# Mutating a helical minibinder against the glycine cleavage system H protein

The binder covers a patch of β-strands and loops on the glycine cleavage system H protein. This surface is rich in aspartate and glutamate, with exposed backbone groups and nonpolar footholds formed by valine, tyrosine and alanine. The binder has 63 residues and lays two helices across the patch.

Target sequence: MTYYSESHEYVRVEGEFGYIGITDYAQKALGNIVYVDMPEVDDEVTAGEDFGAVESVKAASDLTSPVSGTVVEVNDALADRPALINEDAAANWLIKVKLADLSELDALMNEEDYLATVQ

Starting binder sequence: LAELIGQYIVMIAKIKAKIAALDMGDDKDRRKAARLQEHLEFTQRRLVEATREWMRQNGLPSN

Predicted starting complex, target first:
Amino acid sequence: MTYYSESHEYVRVEGEFGYIGITDYAQKALGNIVYVDMPEVDDEVTAGEDFGAVESVKAASDLTSPVSGTVVEVNDALADRPALINEDAAANWLIKVKLADLSELDALMNEEDYLATVQ
Amino acid sequence: LAELIGQYIVMIAKIKAKIAALDMGDDKDRRKAARLQEHLEFTQRRLVEATREWMRQNGLPSN
């Protein structure tokens, strides 16, 4: 199940883990992505606080985590090819975290509600 | 273009503030500082490039 924040980050939940990335809407609004700043394995992320940053040809923005947890994997391909996010934002997640508090998902939108906000 | 330059200036200031708050005696903070320094240098190069393009578009010499 995938949940969405108002700042256009998603978390795809699989068991106790979440894959965090930016939405297809966000990558379209940013344009060609040229840099991503990502935490390292074992770093902590906190819901509502920045965990990294993204830069494109026309914008630079912080990335806000939708959930709290411990980073267990980083998508290292994005360090070399950040534009993979433009090719497929859902497939090219940035970090995988072990979720600290599943109740935080209650504050996020499902896909239907999210798509209604970006229309 | 001017909006992007402003965004880079703000991001550079944020990165510098994050680095300044770190404890260099801590191993995790030293690794975070190295990551932030790399990001800072990238964004600084992007600011220079954007400023040169803005100057070119406005008929000013760029170095």

The first helix meets target residues Lys58 to Asp62, while the second covers parts of the target's Val34 to Glu40 stretch, along with Glu55 and Ser56. All structures and changes in binding described here are computed rather than measured. Each variant is made from and compared with the reference, the best design so far, which is initially the starting binder. Mutations are always in the binder.

1. Glutamine 7 to phenylalanine, arginine 31 to asparagine and phenylalanine 42 to methionine are made together. On the target, Gln7 hydrogen-bonds to the Ala60 backbone, Arg31 pairs with Glu40, and Phe42 rests against Val34, Tyr35 and Glu55. Predicted affinity is far lower. No reliable binding arrangement emerges, perhaps because three separate contact sites are disturbed at once.

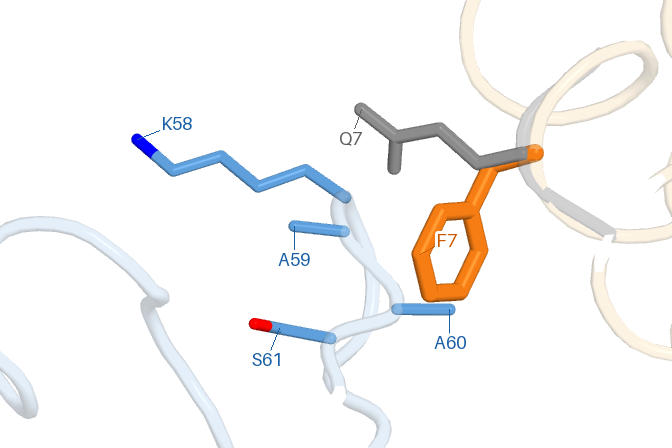
Glutamine 7 to phenylalanine, overlaid on the reference pose near target Lys58 to Ser61, with the old side chain gray, the new one orange and target residues blue. The close-ups each come from a single predicted structure, whose polar contacts are dashed; the discussion ignores those that don't recur across predictions.

2. Histidine 39 to tyrosine replaces a ring that touches target Tyr35 and Asp37 and hydrogen-bonds to Glu55. The variant scores level with the reference and is not kept. Tyrosine preserves those contacts and adds packing against target Ala53 and Glu55, without evident benefit here.

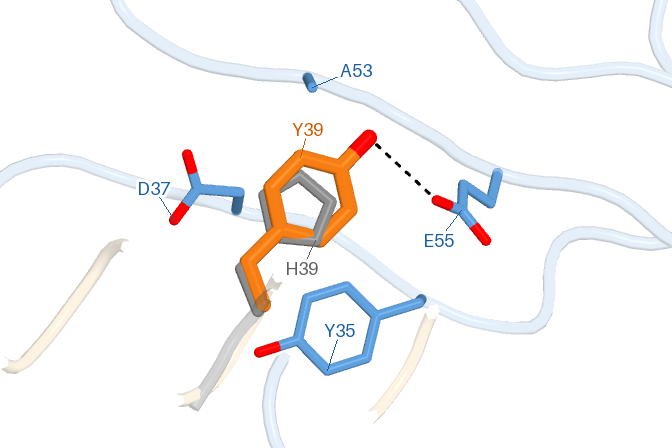
Histidine 39 to tyrosine, with target Tyr35, Asp37, Ala53 and Glu55.

3. This variant combines tyrosine 8 to isoleucine, methionine 11 to arginine and arginine 56 to alanine. Tyr8 touches target Ala60, Met11 lies against target Ala53, Glu55, Ala60 and Ser61, and Arg56 has no lasting contact. Predicted affinity hardly moves, so the reference stands. Arg11 forms a salt bridge with target Asp62 and bonds to the Ser61 backbone, while Ile8 loses contact, so gains may offset losses.

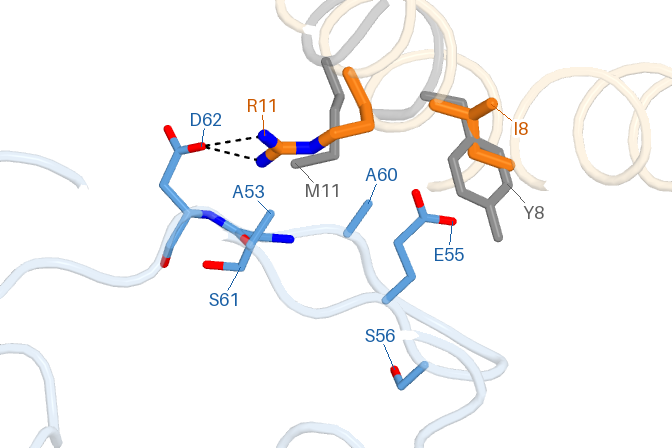
Methionine 11 to arginine and tyrosine 8 to isoleucine, with target Ala53, Ala60, Ser61 and Asp62.

4. Tyrosine 8 to leucine, lysine 14 to arginine and arginine 46 to alanine alter contacts with the target's Ala60, Asp62 and Ser56 backbone, respectively. The modelled interaction gets much weaker, and the binder's placement is uncertain. Alanine cannot supply arginine's side-chain hydrogen bond, a plausible cause that this variant does not isolate.

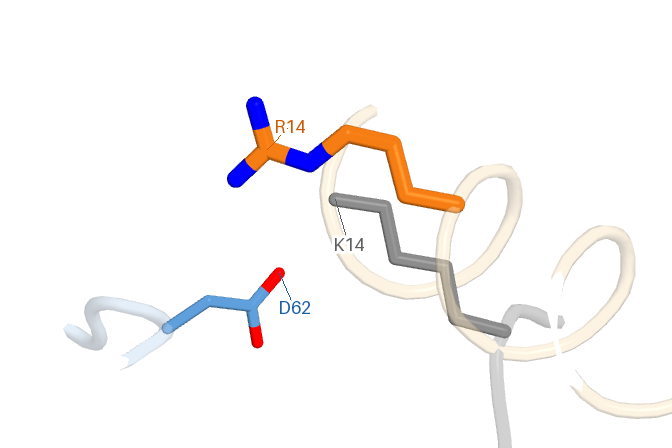
Lysine 14 to arginine, beside target Asp62.

5. Leucine 4 to proline accompanies phenylalanine 42 to glutamate. Leu4 touches target Lys58 and Ala59, and Phe42 covers target Val34, Tyr35 and Glu55. Predicted binding is essentially unchanged, and neither mutation is kept. Pro4 retains only Lys58 and Glu42 only Tyr35, but new contacts may compensate, including a salt bridge from binder Lys18 to target Asp62.

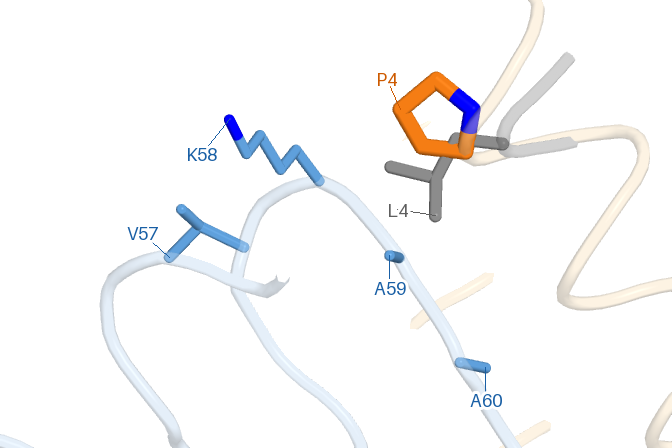
Leucine 4 to proline, beside target Val57 to Ala60.

6. Glutamine 7 to leucine and phenylalanine 42 to tyrosine change the partners of the target's Ala60 backbone and of its Val34, Tyr35 and Glu55. The variant scores below the reference. With no dependable model of the complex, the cost cannot be assigned to either the lost amide or the added hydroxyl.

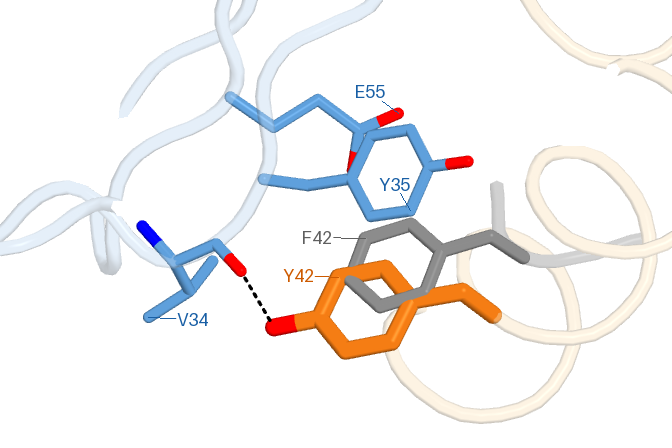
Phenylalanine 42 to tyrosine, with target Val34, Tyr35 and Glu55.

7. Leucine 4 to alanine, lysine 18 to histidine and arginine 31 to leucine come together. On the target, Leu4 meets Lys58 and Ala59, Lys18 grazes Asp50 and Asp62, and Arg31 pairs with Glu40. The variant is predicted to bind more weakly. Its contacts are uncertain, but losing two positive charges probably suits this acidic surface poorly.

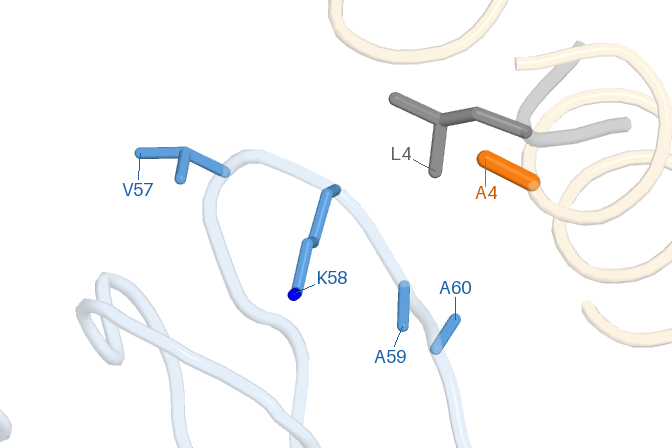
Leucine 4 to alanine, beside target Val57 to Ala60.

8. Glycine 6 to proline, in the first helix, and glycine 25 to arginine, in the loop, change residues with no lasting target contact. Predicted affinity is higher, and this becomes the reference. Neither new residue engages the target, although binder Lys28 now bonds to the target's Asp42 backbone and binder Arg35 touches target Pro39. The benefit may be indirect, through shape or overall charge.

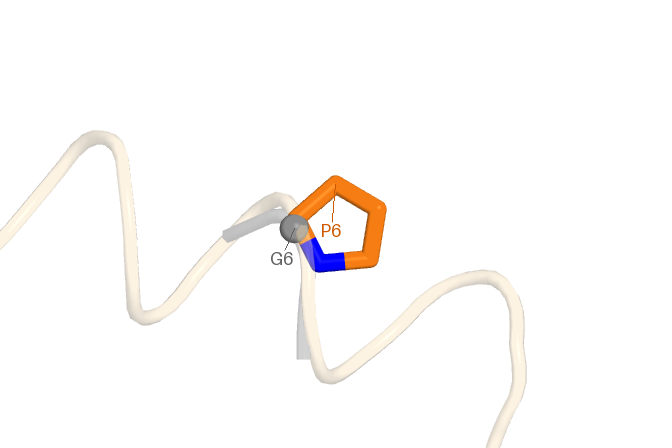
Glycine 6 to proline, with no target residue near enough to draw.

9. Glutamine 7 to phenylalanine is paired with lysine 18 to histidine. Gln7 bonds to the target's Ala60 backbone, and Lys18 in this reference forms a salt bridge with target Asp50. The variant scores far below the reference and cannot be placed reliably. A bulky ring at position 7, the lost charge, or both could be responsible.

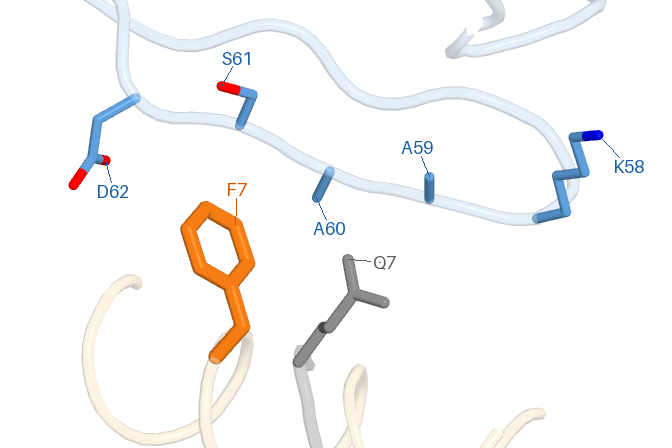
Glutamine 7 to phenylalanine, beside target Lys58 to Asp62.

10. Arginine 35 to lysine comes with glutamate 38 to glutamine. Arg35 pairs with target Asp37, bonds to the Met38 backbone and touches Pro39, whereas Glu38 only brushes target Tyr35. The modelled interaction gets weaker. Lys35 keeps the backbone bond and touches target Glu40 but loses the salt bridge, suggesting that one amino group cannot serve both partners as arginine's broad guanidinium does.

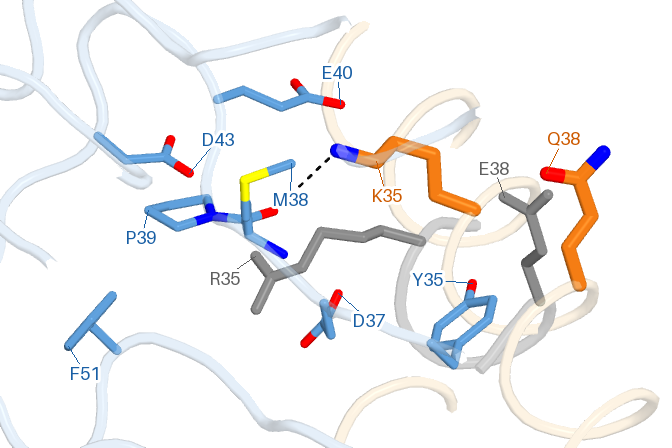
Arginine 35 to lysine and glutamate 38 to glutamine, with target Tyr35, Asp37, Met38 and Glu40.

11. Glutamine 7 to methionine replaces the amide that bonds to the target's Ala60 backbone. Predicted affinity is about the same, and glutamine stays. Met7 lies against target Lys58 and Ala59 while nearby binder residues lose some packing. The hydrogen bond therefore seems dispensable when a flexible side chain finds other contacts.

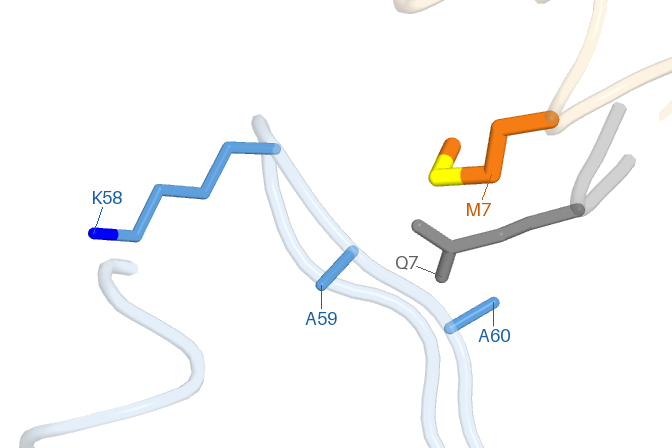
Glutamine 7 to methionine, with target Lys58, Ala59 and Ala60.

12. Arginine 35 to proline and glutamate 38 to proline replace residues that respectively engage target Asp37 to Pro39 and skim target Tyr35. The variant is predicted to bind far more weakly, with no settled position on the target. Besides removing arginine's contacts, two prolines probably distort the second helix, since proline lacks a backbone amide hydrogen.

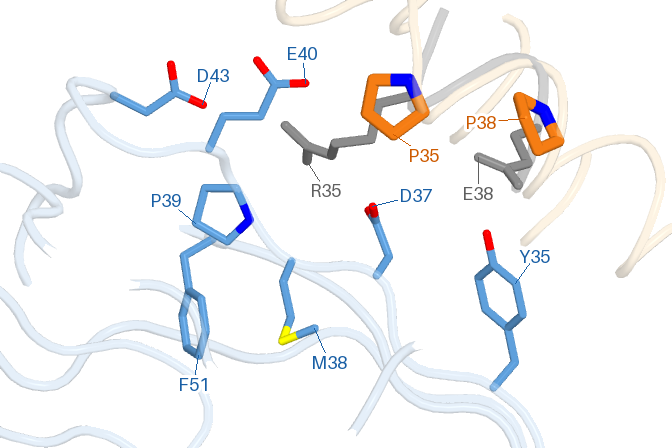
Arginine 35 and glutamate 38 to proline, with target Tyr35, Asp37, Met38 and Pro39.

13. Alanine 20 to arginine changes a first-helix position without a persistent target contact. The modelled interaction is about as strong as before, and the reference stands. Arg20 finds no partner either. Elsewhere, binder Lys28 gains a salt bridge to target Asp43, and binder Arg35 leaves target Pro39.

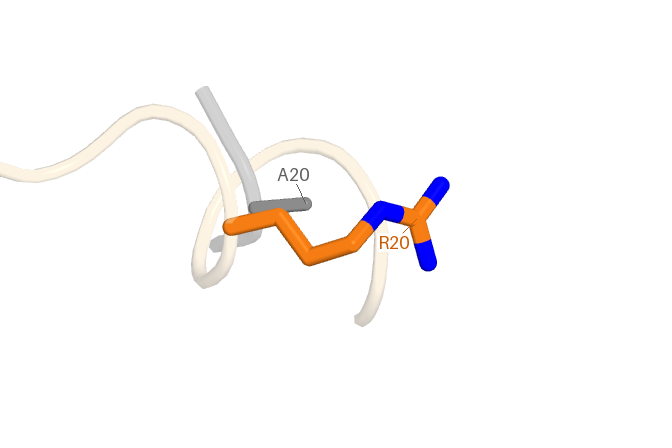
Alanine 20 to arginine, with no target residue near enough to draw.

14. Arginine 35 to tyrosine changes only the partner of target Asp37, Met38 and Pro39. Predicted affinity is much lower, and the complex is poorly defined. This single mutation points to the importance of Arg35, probably because a neutral ring cannot reproduce its combination of charge pairing and backbone bonding.

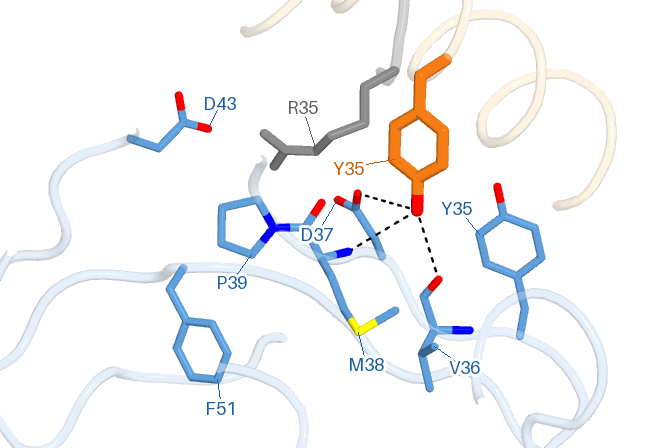
Arginine 35 to tyrosine, with target Asp37, Met38, Pro39 and Phe51.

15. Tyrosine 8 to leucine, alanine 20 to arginine and histidine 39 to tyrosine are combined. Tyr8 touches target Ala60, Ala20 has no steady partner, and His39 meets target Tyr35, Asp37 and Glu55. The variant scores far above the reference and replaces it. Tyr39 adds packing against target Ala53 and Glu55, Leu8 makes only glancing contact, and binder Arg46 gains contact with target Val34 and a salt bridge to Glu55. Arg20 and Tyr39 were each neutral alone, the latter in an earlier reference, so the gain may reflect Leu8 or the combination.

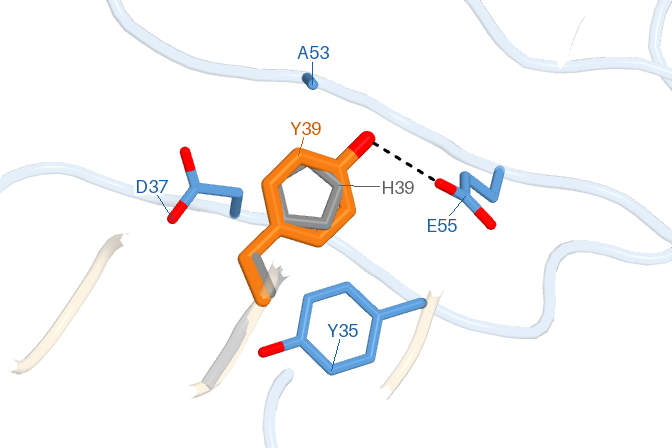
Histidine 39 to tyrosine, among target Tyr35, Asp37, Ala53 and Glu55.

16. Phenylalanine 42 to methionine and arginine 46 to glutamine alter neighbors that both contact target Val34 and Glu55. Phe42 also covers target Tyr35, and Arg46 bonds to the target's Ser56 backbone. The modelled interaction gets far weaker. No trustworthy arrangement results, possibly because neither replacement offers this patch as large a flat group.

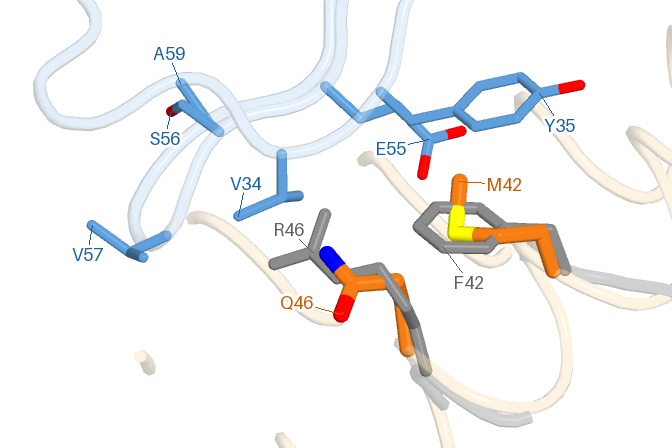
Arginine 46 to glutamine and phenylalanine 42 to methionine, with target Val34, Tyr35, Glu55 and Ser56.

17. Methionine 11 to glutamine changes a side chain resting on target Ala60 and Ser61. The variant is predicted to bind more tightly and becomes the reference. Gln11 still touches Ala60 and adds a hydrogen bond to target Asp62. An amide of similar length to methionine appears to suit this boundary between nonpolar and charged surface.

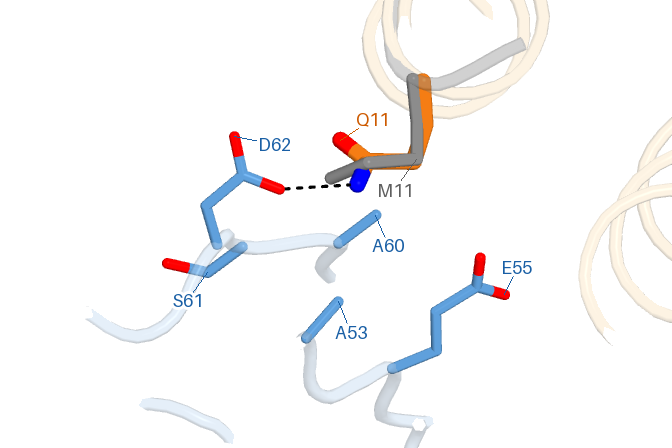
Methionine 11 to glutamine, with target Ala60, Ser61 and Asp62.

18. Glutamate 38 to lysine accompanies arginine 46 to tyrosine. Glu38 grazes target Tyr35, while Arg46 touches target Val34, pairs with Glu55 and bonds to the Ser56 backbone. Predicted affinity is higher, and both mutations are kept. Tyr46 gives up the salt bridge but retains the other contacts and adds packing against Ser56. Lys38 remains peripheral, yet its reversed charge may suit the acidic target, so either mutation could contribute.

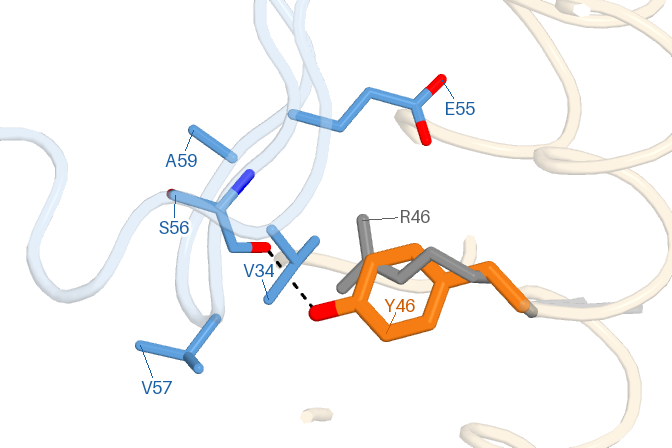
Arginine 46 to tyrosine, with target Val34, Glu55 and Ser56.

Variant 18 is the best design overall, with predicted affinity far above that of the starting binder. It carries Pro6, Leu8, Gln11, Arg20, Arg25, Lys38, Tyr39 and Tyr46.

Final binder sequence: LAELIPQLIVQIAKIKAKIRALDMRDDKDRRKAARLQKYLEFTQRYLVEATREWMRQNGLPSN

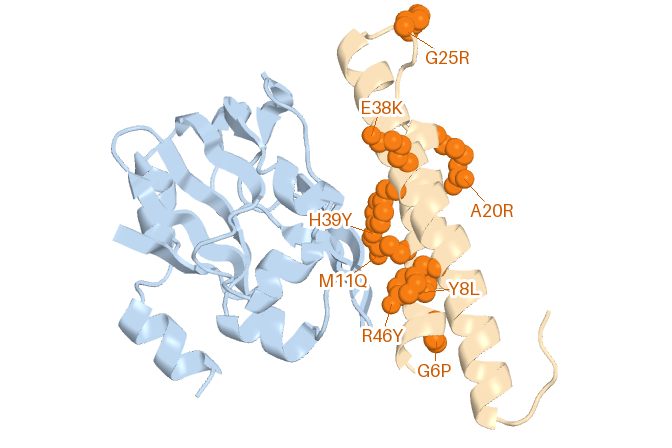
The final complex, with the target pale blue, the binder pale orange and side chains that differ from the start as orange spheres.

For this target, the predictions favor positive side chains placed against its carboxylates. Binder Lys14 pairs with target Asp62, Lys18 with target Asp50, and Arg31 with target Glu40 and Asp43. The clearest preference is for arginine at binder position 35, which reaches both target Asp37 and nearby backbone.

They also favor aromatic rings at binder positions 39, 42 and 46, covering the target around Val34, Tyr35, Ala53 and Ser56. Neutral hydrogen-bonding groups complete the interface: Tyr39 and Thr43 meet target Glu55, Gln11 meets target Asp62, and Gln7 and Tyr46 meet target backbone.

The predictions argue against replacing Arg35 or putting prolines in the middle of the second helix. Less certainly, because these mutations occur only in combinations, they disfavor phenylalanine at position 7, methionine at 42, alanine or glutamine at 46, and loss of positive charge at 18 or 31.